The target was a phage tail assembly protein from Chromobacterium.

Target sequence: MKKSKITTLDVGRDVVCRELTVAEIRALFERPPTDQVDALLLPGISLTELAAMTDLPLEDMAALPPSQLEKVLADCREVNPNFFGMQARLEKLLAAARS

Starting minibinder sequence: SNIVEFELTTRKGNTYYFEVDFDEESLIFYGEDKNGEPLDEEDLVRDFEEDPSLERQFEEVLEEMPEEDRRIVIRLFRSLMRSGRERQ

Predicted starting complex, target first:
Amino acid sequence: MKKSKITTLDVGRDVVCRELTVAEIRALFERPPTDQVDALLLPGISLTELAAMTDLPLEDMAALPPSQLEKVLADCREVNPNFFGMQARLEKLLAAARS
Amino acid sequence: SNIVEFELTTRKGNTYYFEVDFDEESLIFYGEDKNGEPLDEEDLVRDFEEDPSLERQFEEVLEEMPEEDRRIVIRLFRSLMRSGRERQ
């Protein structure tokens, strides 16, 4: 089943989060974040990756407080659990290789 | 928990499932054809344009709700449909 979730932000904007296909997930490895804020603002995902899961483009995120992006992230974790699990597994493997 | 679930089914056997959480003001959506193959919001938009029974079914679902709940469902549904149209 391919799920979508829509949630209303406090500013009144509805954001649609959708489940990515495997091909879309693969394509994200070829799209680096644009800067450090994109890469690091949110735990476990870049803003570029978050935009790919939603109808909230990067330019619209610029006007939102990080706390509102956290609501979008929560939806994306529910809709794309395999993506976030993959990222956690990669982090664990990298940590193990370092020891 | 304040959750309502409903489904809409086309004459050709496509079924669309909705779960609305009125406390969170959120909607979860997924669909499948008669063979169990996944359908998405683009398919929903197309089926709404092609099968008038979907609008009637949706109106019947809304009639069972208080006015406050109807407003939330309509707003979230419109956002889903807009998302499906923009992906086309």

All the structures and binding effects here are model predictions, and experiments might show something different.

## Variant 1: positions 38 and 83

P38D+S83E ranked better than the starting design. In the binder's fourth strand, Pro38 had only grazed the target's Lys2, whereas Asp38 packed against Met1 and Lys2 and hydrogen-bonded to the Lys2 backbone. In the third helix, Glu83 kept serine's contact with the target's Val16, though it brought a negative charge near Asp55. An acid plausibly suited the target's lysine-rich N-terminus, but we couldn't divide the credit. The pair became the running best.

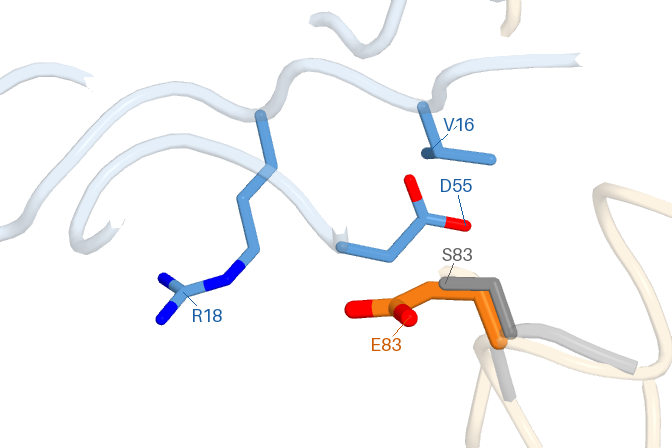
S83E beside the target's Val16, Arg18 and Asp55, with the old side chain gray, the new one orange and target residues blue. In every panel, a dashed line is a polar contact in that particular model; the discussion ignores those that don't recur across predictions.

## Variant 2: positions 24 and 26

With E24W+S26K, computed binding went down sharply. The binder's loop residue Glu24 had formed a salt bridge with the target's Lys5, and Ser26, in the third strand, had rested against Thr7. Tryptophan couldn't supply that charge, and lysine added a positive one near an already basic stretch. Either might have hurt, but the variant had no reliable placement on the target, so there were no new contacts to inspect.

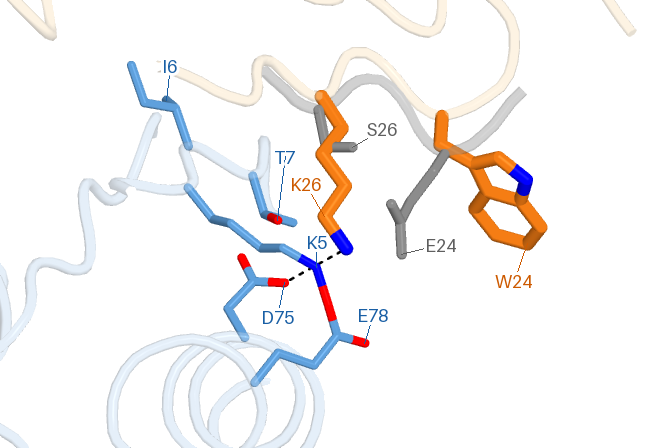
E24W+S26K, with the target's Lys5, Ile6, Thr7, Asp75 and Glu78.

## Variant 3: position 27

L27M was predicted to strengthen binding. Both leucine and methionine, in the binder's third strand, paired backbone to backbone with the target's Ile6 and packed against it. Perhaps the flexible, unbranched methionine fitted that hydrophobic residue more comfortably, though the contacts themselves showed no difference. Met27 was carried forward.

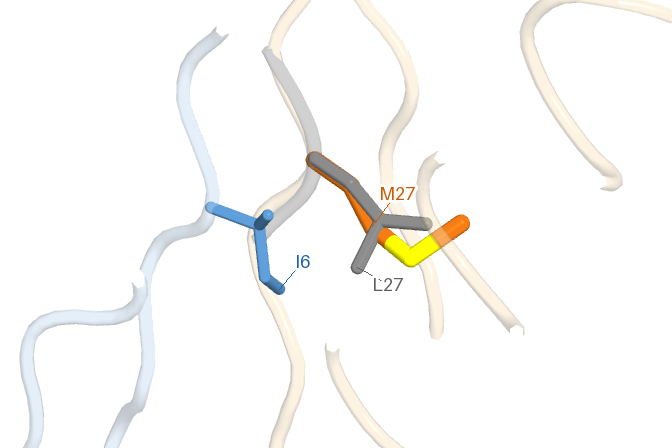
L27M next to the target's Ile6.

## Variant 4: position 70

R70Q ranked about level with the running best. This position lay in the binder's third helix, but neither arginine nor glutamine made lasting contact with the target, which probably explains why removing the charge mattered so little. Arg70 stayed.

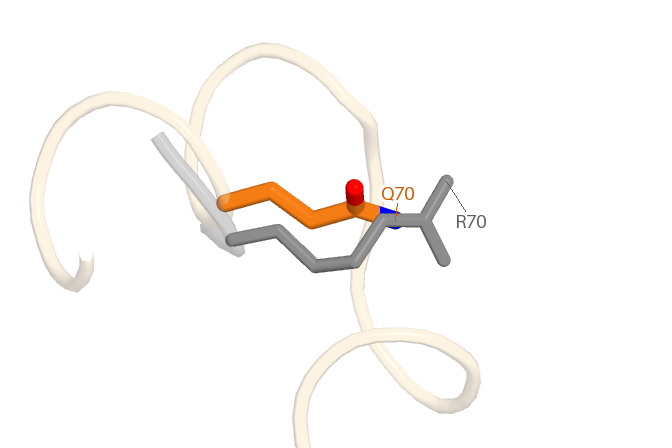
R70Q, with no target residue near enough to be drawn.

## Variant 5: positions 29 and 32

F29H+E32R was predicted to bind worse, and was set aside. Both mutations fell in the binder's third strand. His29 preserved the backbone hydrogen bond to the target's Ser4 but lost the packing that phenylalanine had provided. Arg32, like the glutamate before it, only brushed the target's Met1. The lost packing was the more visible suspect, although the charge reversal could also have contributed.

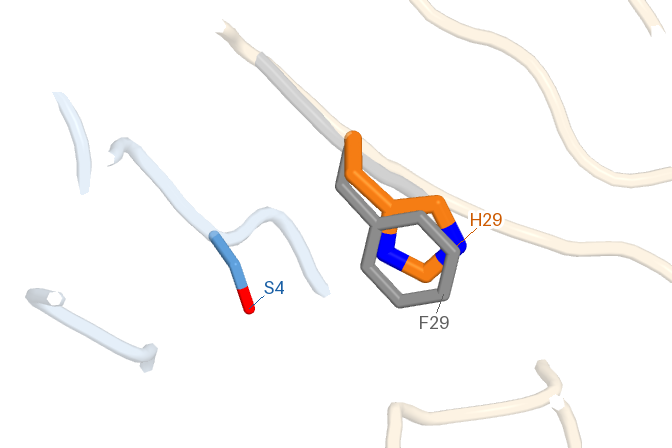
F29H beside the target's Ser4.

## Variant 6: positions 41 and 79

Computed binding went up with E41S+S79A, which became the running best. In the binder's first helix, Ser41 gave up the hydrogen bond that glutamate had made to the target's Ser4. In the third helix, Ala79 still packed against the target's Asp14, without serine's hydrogen bond.

So we had an improvement even though both mutated positions lost polar contacts. Look at the neighbors, though. The binder's Arg75 traded its hydrogen bond to Thr8 for one to the target's Gly12 backbone, and Glu83 now packed against Asp55 without the earlier charge conflict. The helix may have settled more comfortably, but neither mutation was tested alone.

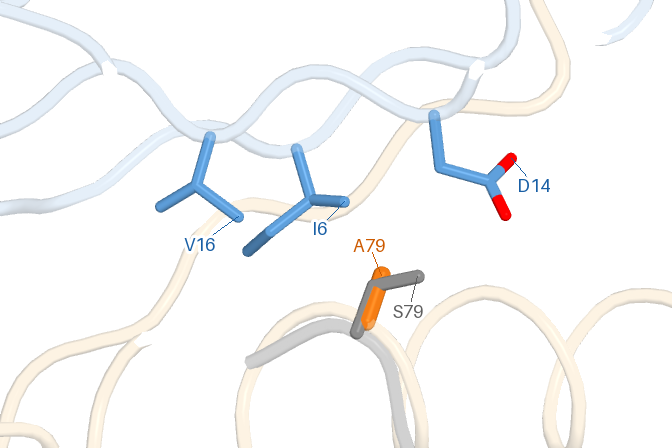
S79A among the target's Ile6, Asp14 and Val16.

## Variant 7: positions 26 and 83

S26W+E83K ranked far worse than the running best. By this stage, the binder's Glu83 had a salt bridge with the target's Arg18. Lysine turned that attraction into a meeting of like charges, even while it hydrogen-bonded to the backbone of the target's Thr54. On the binder's strand, Trp26 extended serine's Thr7 contact to Lys5, and the salt bridge from Glu24 to that lysine disappeared. The new contacts apparently couldn't make up for the lost charge pairing.

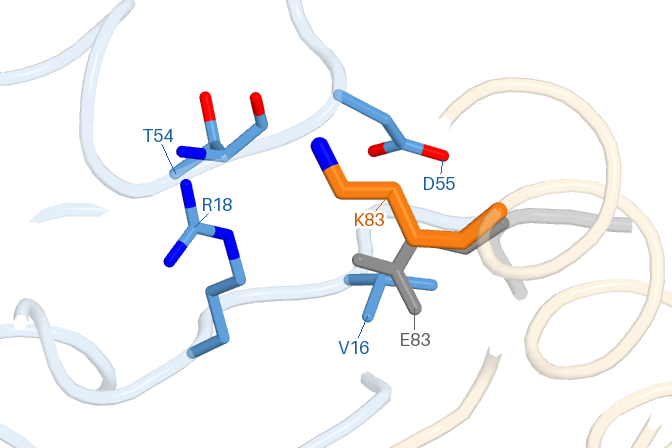
E83K with the target's Val16, Arg18, Thr54 and Asp55.

## Variant 8: positions 79 and 83

A79S+E83L was predicted to weaken binding considerably, so both were dropped. Serine at binder position 79 recovered its hydrogen bond to the target's Asp14. Leu83 still touched Val16, but lost the Arg18 salt bridge and the packing against Asp55. Farther away, the binder's Phe29 came off Ser4. A purely hydrophobic side chain seemed ill suited to the charged surroundings of position 83, though the return to serine may have shared the blame.

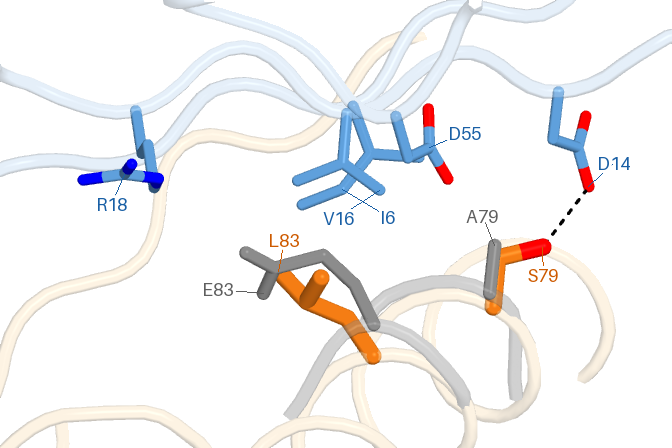
A79S+E83L with the target's Ile6, Asp14, Val16, Arg18 and Asp55.

## Variant 9: position 29

F29L ranked worse, and Phe29 stayed. Like histidine earlier, leucine held the backbone hydrogen bond to the target's Ser4 without packing against it. Other contacts shifted too: the binder's Ile28 gained Lys3, but Leu80 lost Ile6, and Arg75 stopped packing on Asp14 and switched from Gly12 back to Thr8. This single mutation suggested that hydrophobicity wasn't enough here, and that phenylalanine's large, flat ring mattered.

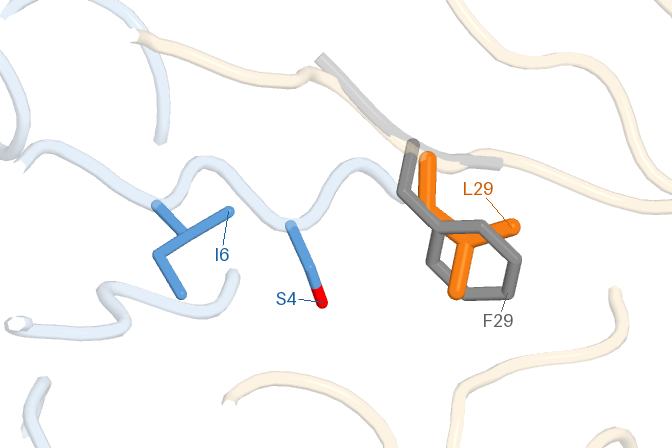
F29L near the target's Ser4 and Ile6.

## Variant 10: position 31

G31H lowered computed binding and wasn't kept. Glycine, in the binder's third strand, had made only glancing contact with the target's Met1, and histidine merely skimmed Met1 and Lys2. Those contacts didn't explain the decline. One possibility was that the binder's own fold had little room for a side chain there.

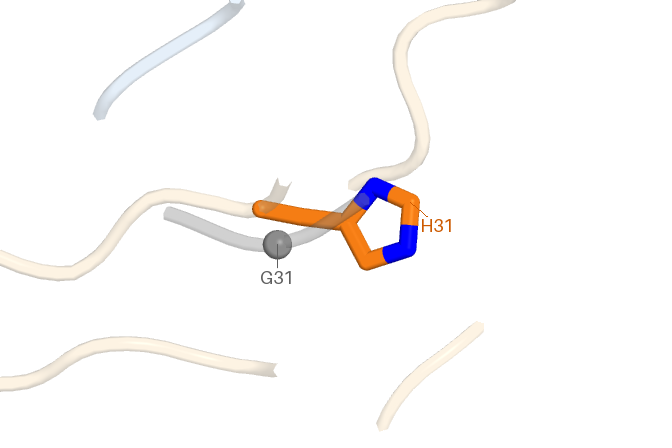
G31H, with no target residue close enough to appear.

## Variant 11: position 25

E25R was predicted to bind better, and became the running best. Before and after, this residue in the binder's third strand made a backbone hydrogen bond with the target's Thr8. No new contact accounted for the gain. Reversing the charge might have helped through longer-range electrostatics, or by steadying the strand.

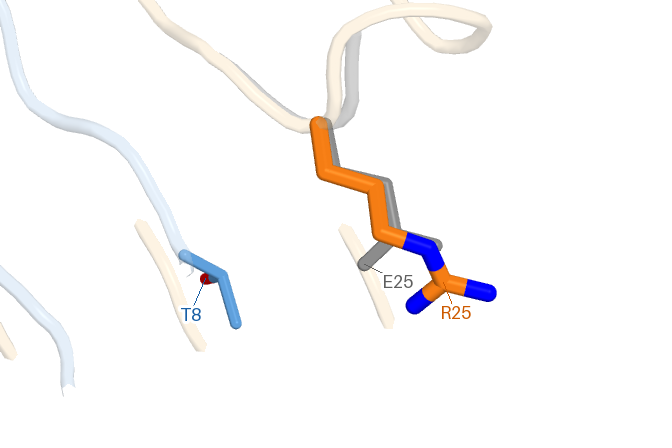
E25R beside the target's Thr8.

## Variant 12: positions 30 and 38

Y30L+D38L ranked below the running best. The binder's Tyr30 had packed against the target's Met1 and Lys3, while Leu30 reached only Met1. Leu38 lost aspartate's hold on Met1 and Lys2 altogether. The binder also shifted, so that Arg25 paired with the target's Ile6 instead of Thr8, and Met27 lost its backbone bond to Ile6. Together, the original residues probably helped keep the strands in register, and both stayed.

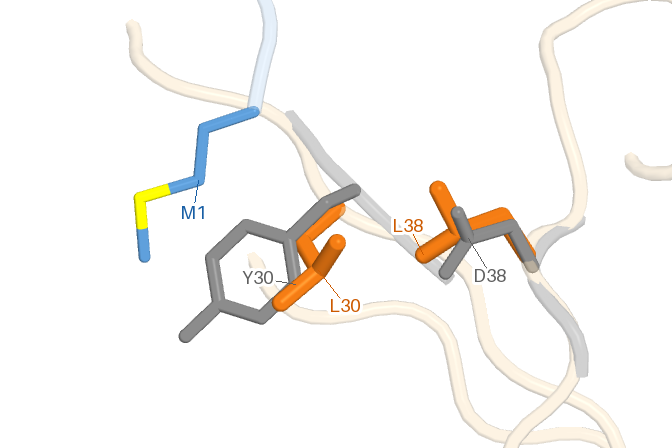
Y30L+D38L near the target's Met1, with the old binder laid onto the new pose.

## Variant 13: positions 40 and 75

D40T+R75T was predicted to weaken binding and wasn't carried forward. In a binder loop, Asp40 had formed a salt bridge with the target's Lys2, whereas threonine made no stable contact. The binder's Arg75 had packed on Thr8 and Asp14, bonded to the Gly12 backbone and paired its charge with Asp14. The short, neutral Thr75 touched only Ile6, and the binder adopted a different pose. Either lost charge could have been responsible.

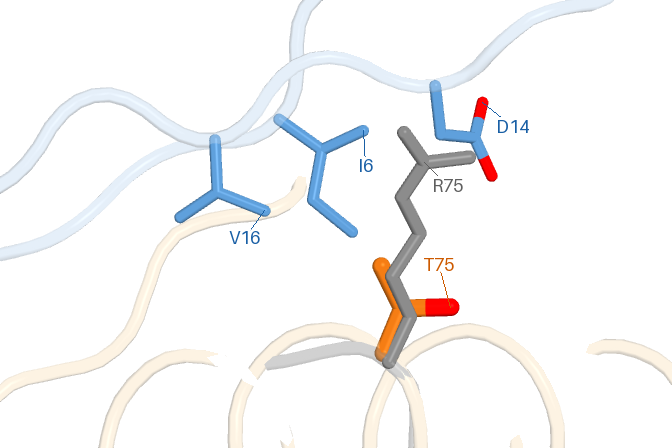
R75T with the target's Ile6, Asp14 and Val16, the old binder overlaid on the new pose.

## Variant 14: positions 40 and 79

Computed binding fell steeply with D40Q+A79W, leaving the running best in place. The binder's neutral Gln40 also lost the salt bridge to the target's Lys2. Where Ala79 had sat against Asp14, tryptophan lay against Val16, Arg18, Thr54 and Asp55, with the binder docked differently. Those extra contacts may simply have reflected a ring too large for the original arrangement, though position 40 clouded the comparison.

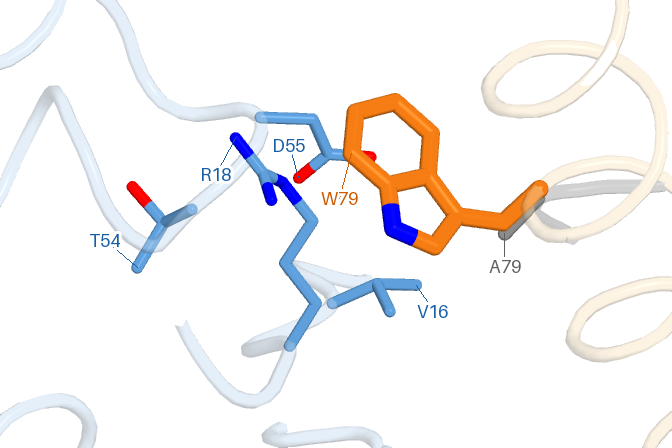
A79W with the target's Val16, Arg18, Thr54 and Asp55, the old binder superimposed on the new pose.

## Variant 15: positions 25 and 79

R25A+A79V ranked much worse and was discarded. The binder's Ala25 lost the backbone hydrogen bond to the target's Thr8, retaining only faint contact along that strand. Val79 touched Ile6 as well as Asp14, but around it Arg75 stopped packing on Asp14, Leu76 left Thr7, and Glu83 lost its salt bridge to Arg18. The branched valine may have wedged the helix away, although the loosened strand offered another explanation.

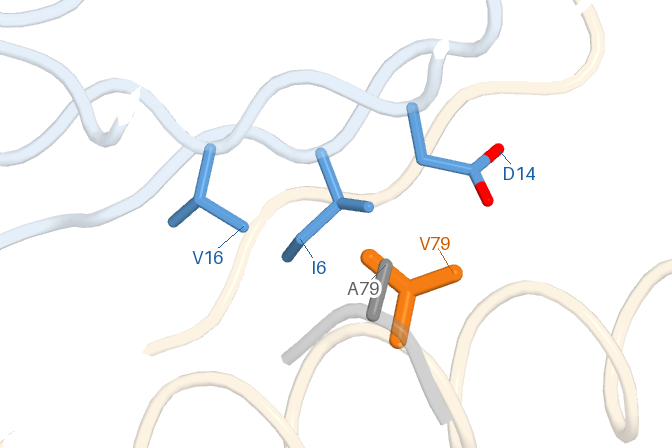
A79V among the target's Ile6, Asp14 and Val16.

## Variant 16: positions 75 and 83

R75M+E83Q was predicted to bind far worse than the running best. The binder's Met75 packed against the target's Ile6 and Asp14, but lacked arginine's salt bridge and its bond to Gly12. Gln83 touched Arg18 without pairing charges, and left Val16 and Asp55. The pose changed as well. Since both replacements stayed fairly close in size, the helix appeared to depend on at least one of those charges.

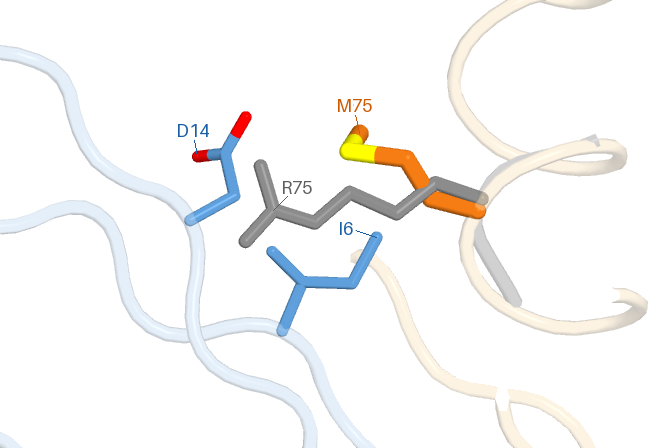
R75M with the target's Ile6 and Asp14, the old binder laid over the new pose.

## What the predictions favored

The best design overall was variant 11, carrying E25R+L27M+P38D+E41S+S79A+S83E. It ranked far better than the start, and its predicted interface was confident.

Final sequence: SNIVEFELTTRKGNTYYFEVDFDERSMIFYGEDKNGEDLDSEDLVRDFEEDPSLERQFEEVLEEMPEEDRRIVIRLFRALMREGRERQ

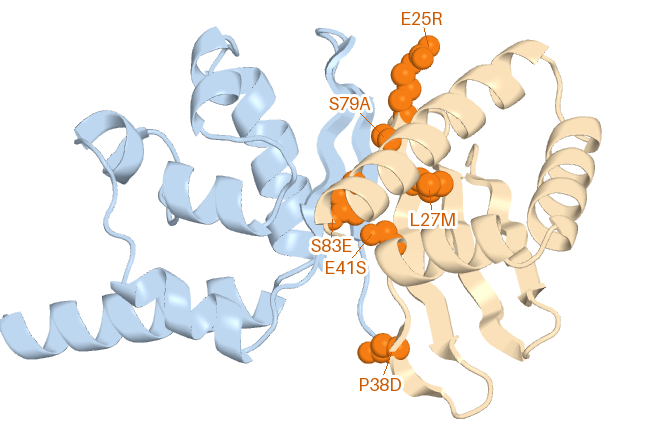
The whole final complex, with the target pale blue, the binder pale orange and the side chains that differ from the start as orange spheres.

So what did this target want? First, the predictions favored a binder strand paired along its N-terminal strand, with Arg25, Met27 and Phe29 bonding backbone to backbone with the target's Thr8, Ile6 and Ser4. Single mutations supported arginine over glutamate at 25, flexible methionine over leucine at 27, phenylalanine over leucine at 29, and glycine over histidine at 31. Paired mutations suggested keeping a small Ser26, an aromatic Tyr30, and the acids Glu24, Asp38 and Asp40 near the target's Lys5 and Lys2.

Second, they favored a helix with hydrophobic Leu76 and Leu80 against the target's Ile6, a small Ala79 against Asp14, and complementary charges on either side: Arg75 for the target's Asp14 and Glu83 for its Arg18. That evidence came from paired mutations, and the leucines were never varied.

The things to avoid, in these predictions, were bulk at 26, 31 or 79, a smaller side chain at 29, and neutralizing or reversing the charges that formed salt bridges, even when the replacement touched more of the target.